# Substitutions in an antibody Fv against a glutaredoxin domain-containing protein

The starting design was an antibody Fv modelled against the loops and helices of a glutaredoxin domain-containing protein.

Target sequence: MKKVSIYSTPWCVYCKMAKKFFEANKINFEEHDVASDAKSRDEMIKKTGQMGVPVIDVGGKIVIGFDQLKLKELLGLK

Starting Fv: VH: EVQLQQSGAELVRPGALVKLSCKASGFTFTSFVMHWVKQRPEQGLELIGWIYPSTGKTIYDPKFQDKASITADTSSNTAYLQLSSLTSEDTAVYYCARGNFGPNPYWGQGTTLTVSS VL: DIKMTQSPSSMSASLGESVTITCKASRDIFNNVSWYQQKPWKSPKTLIYYASNLADGVPSRFSGSGSGQDYSLTISSLESDDTATYYCLQLFSRYSTFGSGTKLELK

Structure prediction before any mutation:
């Protein structure tokens, strides 16, 4: 099972949608709140240089935004 | 209360170098991205680049990569914009702006740079 | 990089009217857009962040909406104080880009 992490903020609608997508597909994930957690914020910026969420890490492969097609491909979903 | 206090107006000659400052208070300086933005007279806003003070990560718009250098000093909560090889095209107001990772972005008051021979 | 196409470039409207300014991104930016108001010789003021969230101290007659590539700022019940230039900014990619601005004048 690939490790899934999502970098999110409390006001991010697409982050909520991504988490629901993972739950519906039985995908375990870790949530990293970049608004409140300095370590997670540092990590997201270091890995990606992105300022915006969601940022999703699937087994080391970065998906910028809630790109469902790319996520389905990486997670082996239909 | 969030404040971004920028350094005063600059009048400089072509070819010179200038360093503008943006002192932050009222928030944790290392928790936000700090943007630098250029606005030429009667023109729109252009991003120059940004710095994330916690790690020192910087990103520049390609148009400014050879013009600008962005730094931060976490001991003084101050971001800096250095502009080199100044020309009349660099005459503008320069803003710092706190962005990303917070619910309420803020702008500094701006610094007017005039490049005149 | 992500291009932000803002329209219109200028507009005139009457007190009490409702106006809408649009920005189209060159790709999906997942609501990572902010809207700013700038009055002559003043610094920009944040109105909306993350597409639809009102910044502190901003009147509720300002609202933001949109998704995907298409985003809008709506100003209802225009007041004379709303004379300004309005900008969108995408805050999604490695470096942000502004729309070209919309100059709003009241009749």
């Amino acid at each position: 099972m690939k490790k899934v992490s999502i970098y999110s903020t409390p006001w991010c609608v697409y982050c909520k949608m991504a988490k629901k997508f993972f739950e519906a597909n039985k995908i375990n994930f870790e949530e990293h709140d970049v608004a409140s957690d300095a370590k997670s914020r540092d990590e997201m910026i270091k890995k990606t240089g992105q300022m915006g969420v969601p940022v999703i890490d699937v087994g080391g492969k970065i998906v910028i935004g809630f790109d469902q097609l790319k996520l389905k491909e990486l997670l082996g979903l239909k | 209360e969030v404040q971004l206090q920028q350094s005063g107006a600059e009048l400089v000659r072509p070819g010179a170098l200038v360093k503008l400052s943006c002192k932050a208070s009222g928030f944790t300086f290392t928790s936000f991205v700090m943007h630098w933005v250029k606005q030429r007279p009667e023109q729109g806003l252009e991003l120059i680049g940004w710095i994330y003070p916690s790690t020192g990560k910087t990103i520049y718009d390609p148009k400014f990569q050879d013009k600008a250098s962005i730094t931060a000093d976490t001991s003084s909560n101050t971001a800096y914009l250095q502009l080199s090889s100044l020309t009349s095209e660099d005459t503008a107001v320069y803003y710092c702006a706190r962005g990303n990772f917070g619910p309420n972005p803020y702008w500094g008051q701006g610094t007017t740079l005039t490049v005149s021979s | 990089d992500i291009k932000m196409t803002q329209s219109p470039s200028s507009m005139s409207a009457s007190l009490g009217e409702s106006v809408t300014i649009t920005c189209k991104a060159s790709r999906d930016i997942f609501n990572n857009v902010s809207w700013y108001q700038q009055k002559p010789w003043k610094s920009p003021k944040t109105l909306i962040y993350y597409a639809s969230n009102l910044a502190d101290g901003v009147p509720s007659r300002f609202s933001g909406s949109g998704s995907g590539q298409d985003y809008s700022l709506t100003i209802s019940s225009l007041e004379s104080d709303d004379t300004a230039t309005y900008y969108c900014l995408q805050l999604f990619s490695r470096y942000s880009t502004f729309g070209s601005g919309t100059k709003l004048e009241l009749k």

Binder residues are labelled heavy or light, and numbering is sequential along each chain. All structures and effects on binding were computed from predictions of the interface, not measured.

Heavy Y52 hydrogen-bonded to R41 and D42 on a target helix, heavy F101 packed against the same helix, and heavy V33, H35, W50 and N100 surrounded target M51. Light F30 lay against target Y14, G65 and F66, while light L91 and N32 hydrogen-bonded to the backbone of target G52 and V53, respectively. Each variant was built on and compared with the reference, the best design up to that point.

## Heavy G102I and light Y49F

Adding heavy G102I and light Y49F was predicted to make binding no different. Heavy G102 had only grazed target W11, whereas the isoleucine rested on target A35. Light 49, previously without a stable contact, met target W11, as did light N53. Heavy S31 and Y52 lost contacts with target R41, perhaps cancelling these gains. The reference stood.

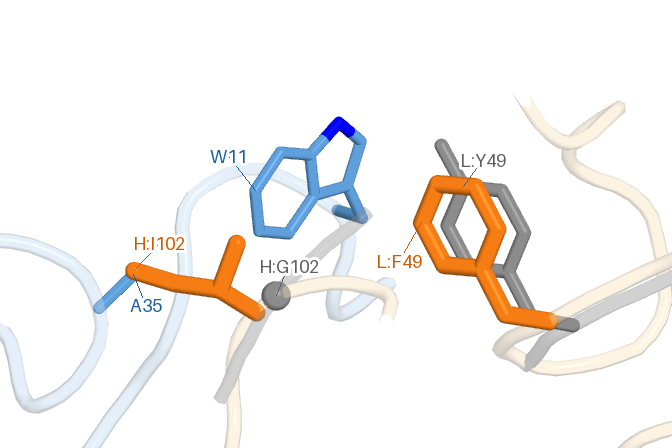
Heavy G102I and light Y49F near target W11 and A35, with old side chains gray, new ones orange and target residues blue. Only one of the repeated predictions is pictured each time, with dashes for its possible hydrogen bonds; a bond that most other predictions lack is treated as absent in the text.

## Light N31F

Light N31F likely disfavored complex formation and was dropped. The asparagine had packed against target Y14, but the variant could not be placed reliably on the target. A phenyl ring may have been too bulky for this spot.

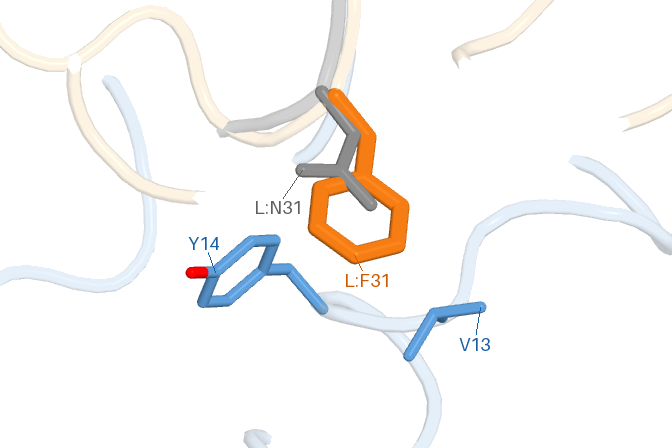
Light N31F beside target V13 and Y14.

## Heavy F101Y and light N31T

Introducing heavy F101Y and light N31T lowered predicted binding, so neither was kept. The tyrosine preserved packing with target V34, R41 and M44, but exchanged I45 for M51 and hydrogen-bonded to that residue's backbone. Light 31 still touched target Y14. Burying a hydroxyl may have cost more than the new bond returned, although the threonine could also have been responsible.

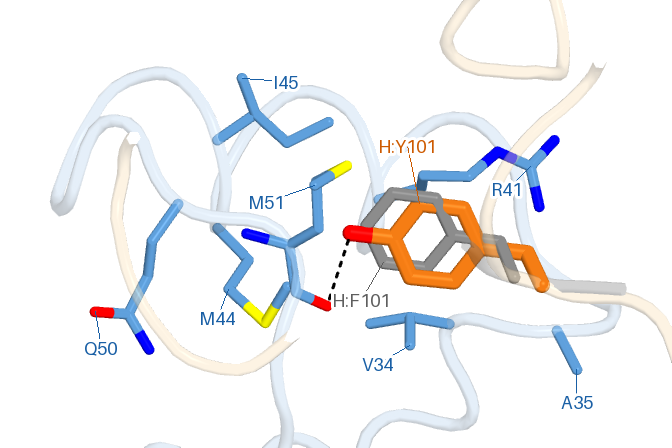
Heavy F101Y among target V34, R41, M44, I45 and M51.

## Light F30T and light L91E

Adding light F30T and L91E was expected to weaken binding, and the variant was set aside. Its placement was uncertain. Threonine removed the ring that had covered target Y14, G65 and F66, while glutamate put a charge beside the backbone hydrogen bond to target G52. Either could have hurt.

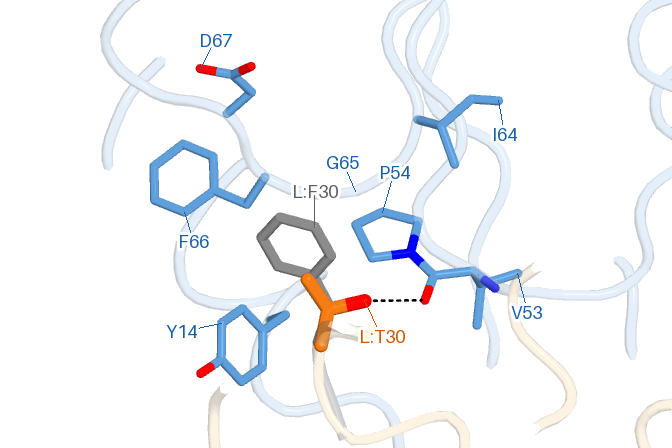
Light F30T with target Y14, G65 and F66.

## Light Y49F and light F92L

Light Y49F with F92L likely favored complex formation, and this variant became the reference. Framework residue light F49 engaged target W11, which the tyrosine had not steadily reached, and light N53 joined it. Light L92 retained packing with target G52 and I64 but gave up G65 and a backbone hydrogen bond to Q50. Heavy W50's packing and heavy N100's hydrogen bond with target M51 also disappeared. Hydrophobic contact with the tryptophan may have outweighed these losses, but neither substitution was tested alone.

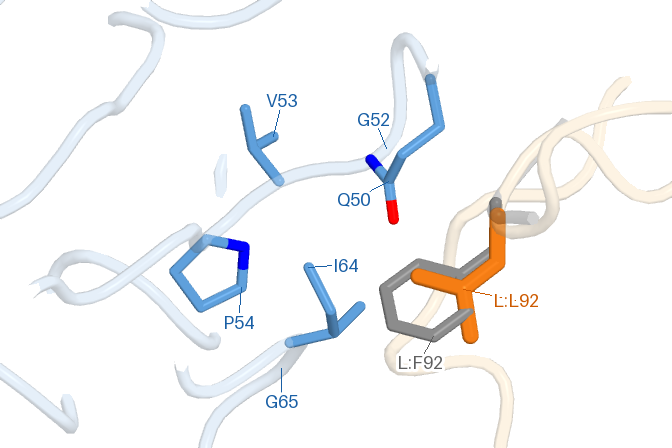
Light F92L near target Q50, G52, I64 and G65.

## Heavy S31P and heavy K57R

Introducing heavy S31P and K57R left predicted binding about the same, and the reference stayed. Proline lost the backbone hydrogen bond to target R41. Arginine kept the lysine's packing against target I45 and added a hydrogen bond to its backbone, while heavy W50 reached target Q50. The changes may have offset each other.

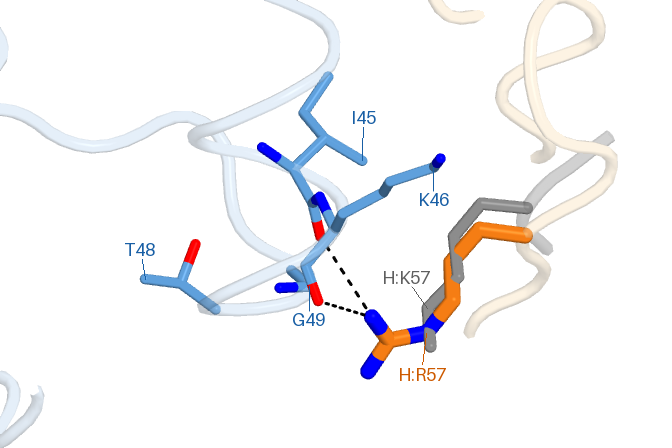
Heavy K57R alongside target I45, K46, T48 and G49.

## Heavy F101L

Heavy F101L was predicted to make binding weaker and was not kept. In the reference, the phenylalanine touched target V34, A35, R41, M44 and M51, of which leucine reached only R41 and M51. This largely nonpolar pocket appeared to need the breadth of a ring to fill it.

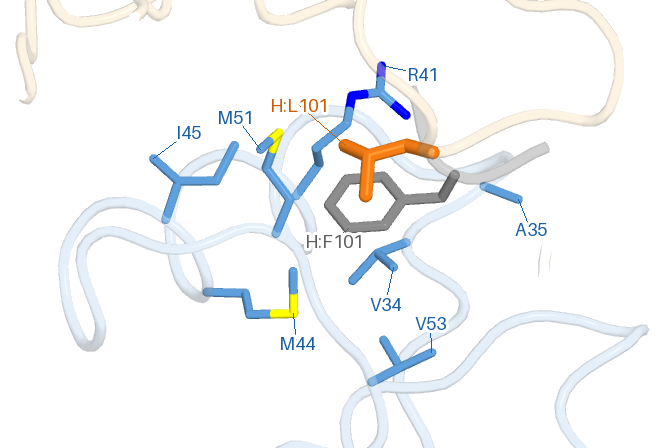
Heavy F101L among target V34, A35, R41, M44 and M51.

## Heavy S31G and light R94N

Heavy S31G with light R94N likely disfavored complex formation by a wide margin, and both were discarded. Glycine kept the backbone hydrogen bond to target R41, and asparagine, like the reference's arginine, only brushed target T48, G49 and Q50. The contacts did not explain the drop.

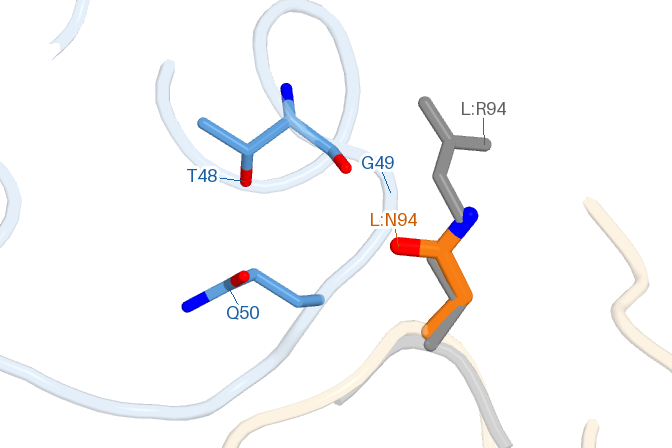
Light R94N beside target T48, G49 and Q50.

## Light F30A and light F49I

Introducing light F30A and F49I sharply lowered predicted binding, so the reference was retained. No dependable model of the complex emerged. Light F30 had covered target Y14, G65 and F66, and light F49 had met target W11. Losing aromatic surface was a plausible cause, though the two positions' shares could not be separated.

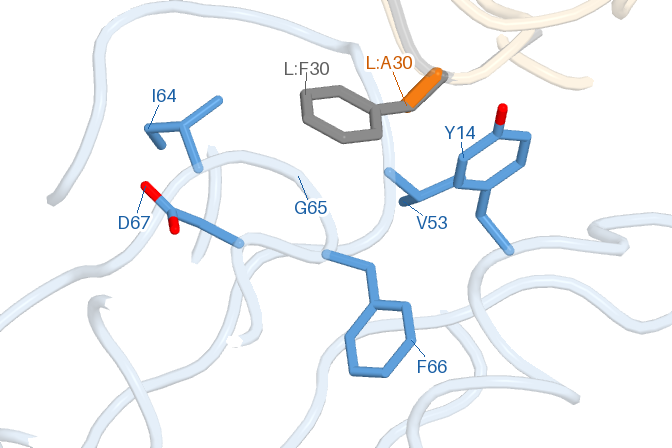
Light F30A facing target Y14, G65 and F66.

## Light F30Y

Adding light F30Y was expected to make binding tighter, and it was carried forward. Tyrosine lay against target Y14, G65 and F66 just as phenylalanine had. Its hydroxyl may have suited a partly exposed edge of this patch, but no new hydrogen bond appeared to account for the gain.

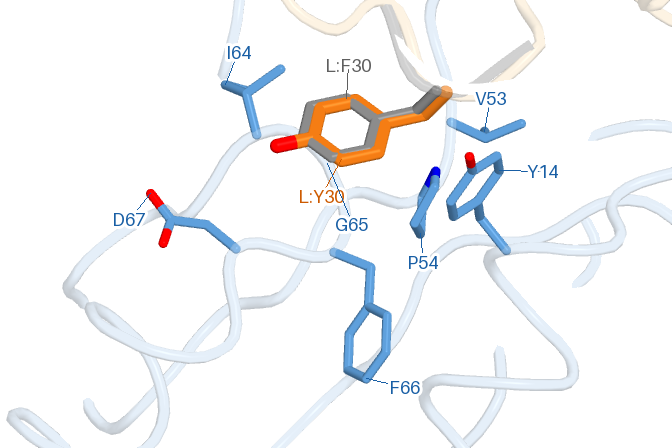
Light F30Y against target Y14, G65 and F66.

## Light Y50S

Light Y50S likely favored complex formation and entered the reference. The tyrosine had packed against target W11 and V53, whereas serine only skimmed W11. Lost contact alone did not explain an improvement; possibly the smaller side chain relieved crowding around the tryptophan.

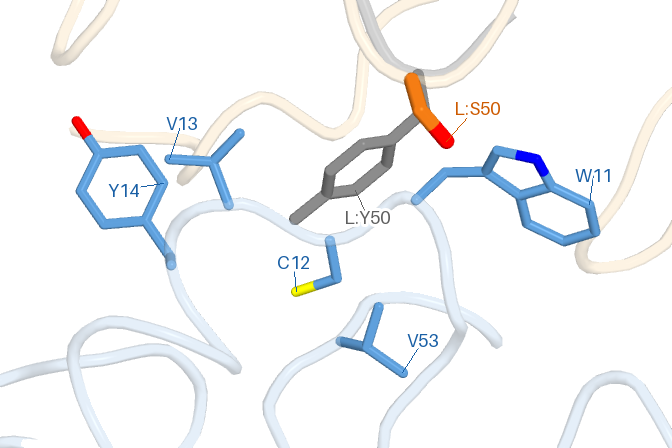
Light Y50S near target W11, Y14 and V53.

## Heavy G99D and light N31A

Introducing heavy G99D and light N31A raised predicted binding, and both were carried forward. Aspartate packed against target M51, which glycine had scarcely reached, and alanine maintained the asparagine's contact with target Y14. Heavy Y52 also gained packing with target R41. Fuller coverage of the methionine or an easier fit beside the target tyrosine could have helped.

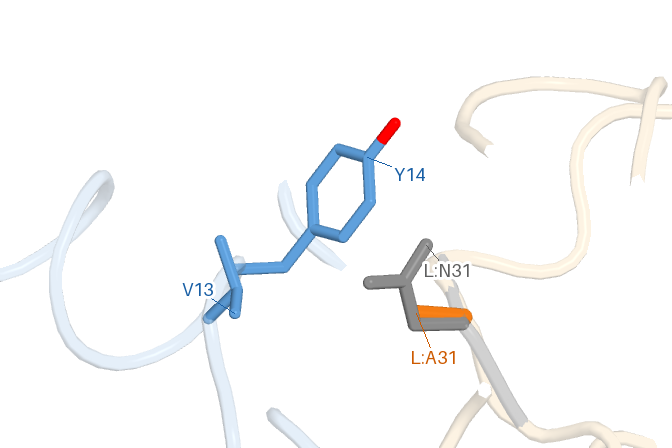
Light N31A beside target V13 and Y14.

## Heavy Y52F and light Y30R

Adding heavy Y52F and light Y30R was predicted to make binding much weaker, and neither was adopted. The variant had no reliable placement. Phenylalanine lacked the hydroxyl suited to hydrogen bonding with target R41 and D42, and arginine replaced the ring over target Y14, G65 and F66 with a flexible, charged chain. Either change could have removed an anchor.

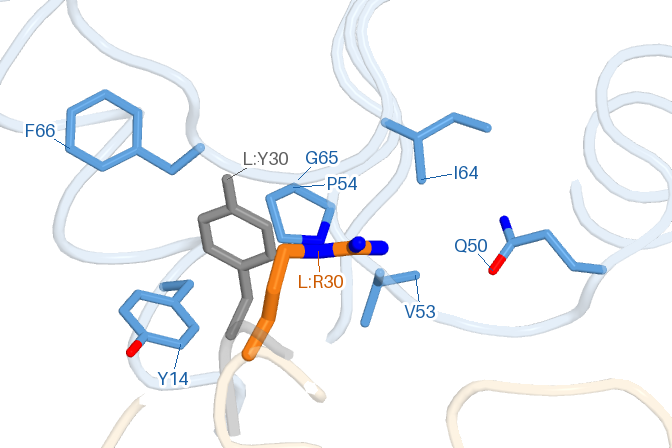
Light Y30R with target Y14, G65 and F66.

## Heavy P105G and light F49Y

Heavy P105G with light F49Y likely disfavored complex formation, leaving the reference in place. Heavy 105 had no stable target contact in either form. Light 49 still met target W11, but light N53 no longer did. Heavy H35 and W50 gained packing with target M51, and the heavy F101 backbone hydrogen-bonded to target W11. These gains left the decline unexplained, although glycine may have loosened CDR-H3 or the restored hydroxyl may have fitted poorly.

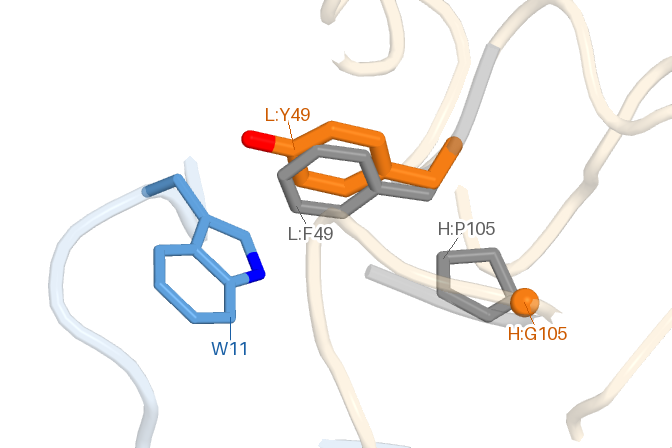
Light F49Y and heavy P105G with target W11.

## Heavy S31A and light D28S

Introducing heavy S31A and light D28S left predicted binding essentially unchanged, and neither was kept. Heavy 31 by then only grazed target R41, whether serine or alanine, and light 28 made no lasting contact before or after. Both appeared peripheral in this reference.

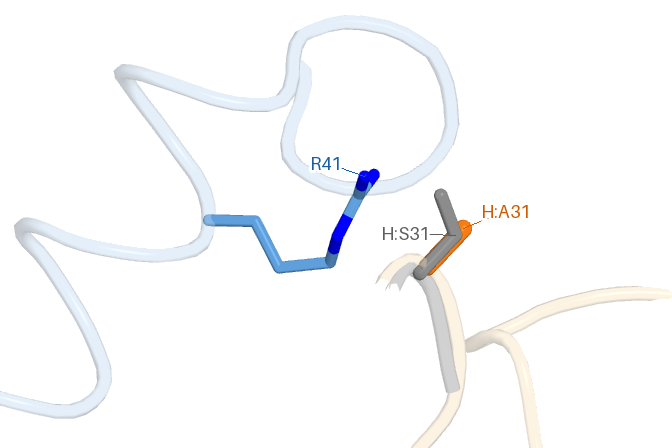
Heavy S31A near target R41.

## Final design

The best design combined heavy G99D with light F30Y, N31A, Y49F, Y50S and F92L. Its interface was confidently modelled, and its predicted binding was far better than that of the start.

Final Fv: VH: EVQLQQSGAELVRPGALVKLSCKASGFTFTSFVMHWVKQRPEQGLELIGWIYPSTGKTIYDPKFQDKASITADTSSNTAYLQLSSLTSEDTAVYYCARDNFGPNPYWGQGTTLTVSS VL: DIKMTQSPSSMSASLGESVTITCKASRDIYANVSWYQQKPWKSPKTLIFSASNLADGVPSRFSGSGSGQDYSLTISSLESDDTATYYCLQLLSRYSTFGSGTKLELK

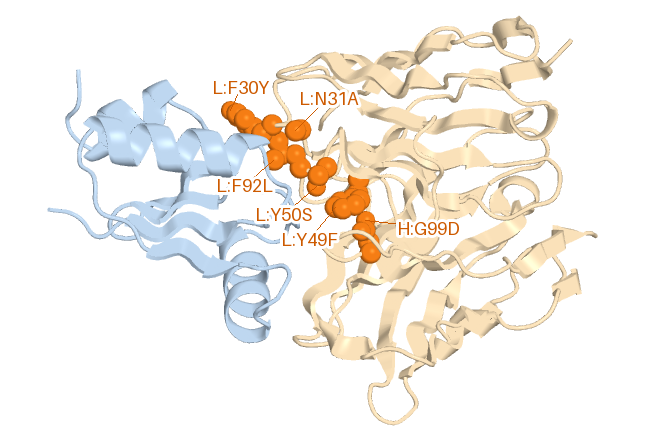
The final complex, with the target pale blue, the binder pale orange and side chains that differ from the start as orange spheres.

## What the predictions favored

The predictions favored aromatic anchors on both chains. At heavy 101, phenylalanine filled the pocket around target V34, M44 and M51 better than leucine. At light 30, tyrosine covered target Y14, G65 and F66 and outperformed phenylalanine. The best design also retained hydroxyl-bearing heavy Y52 and S54 at the charged target R41 and D42 patch, along with hydrogen bonds from light L91 and N32 to the target backbone at G52 and V53.

Smaller side chains suited other positions: serine at light 50, near target W11, and apparently alanine at light 31, beside target Y14. That alanine was favored only in a pair, as were heavy D99 on target M51, light F49 on target W11 and light L92 on target I64.

The clearest things to avoid were a bulky ring at light 31 and shrinking heavy 101 to leucine. Every variant lacking a ring at light 30 also fared worse, though each carried another substitution. Heavy Y52F, F101Y, P105G and S31G, and light F49I, L91E and R94N, warranted similar caution, having appeared only in pairs predicted to weaken binding.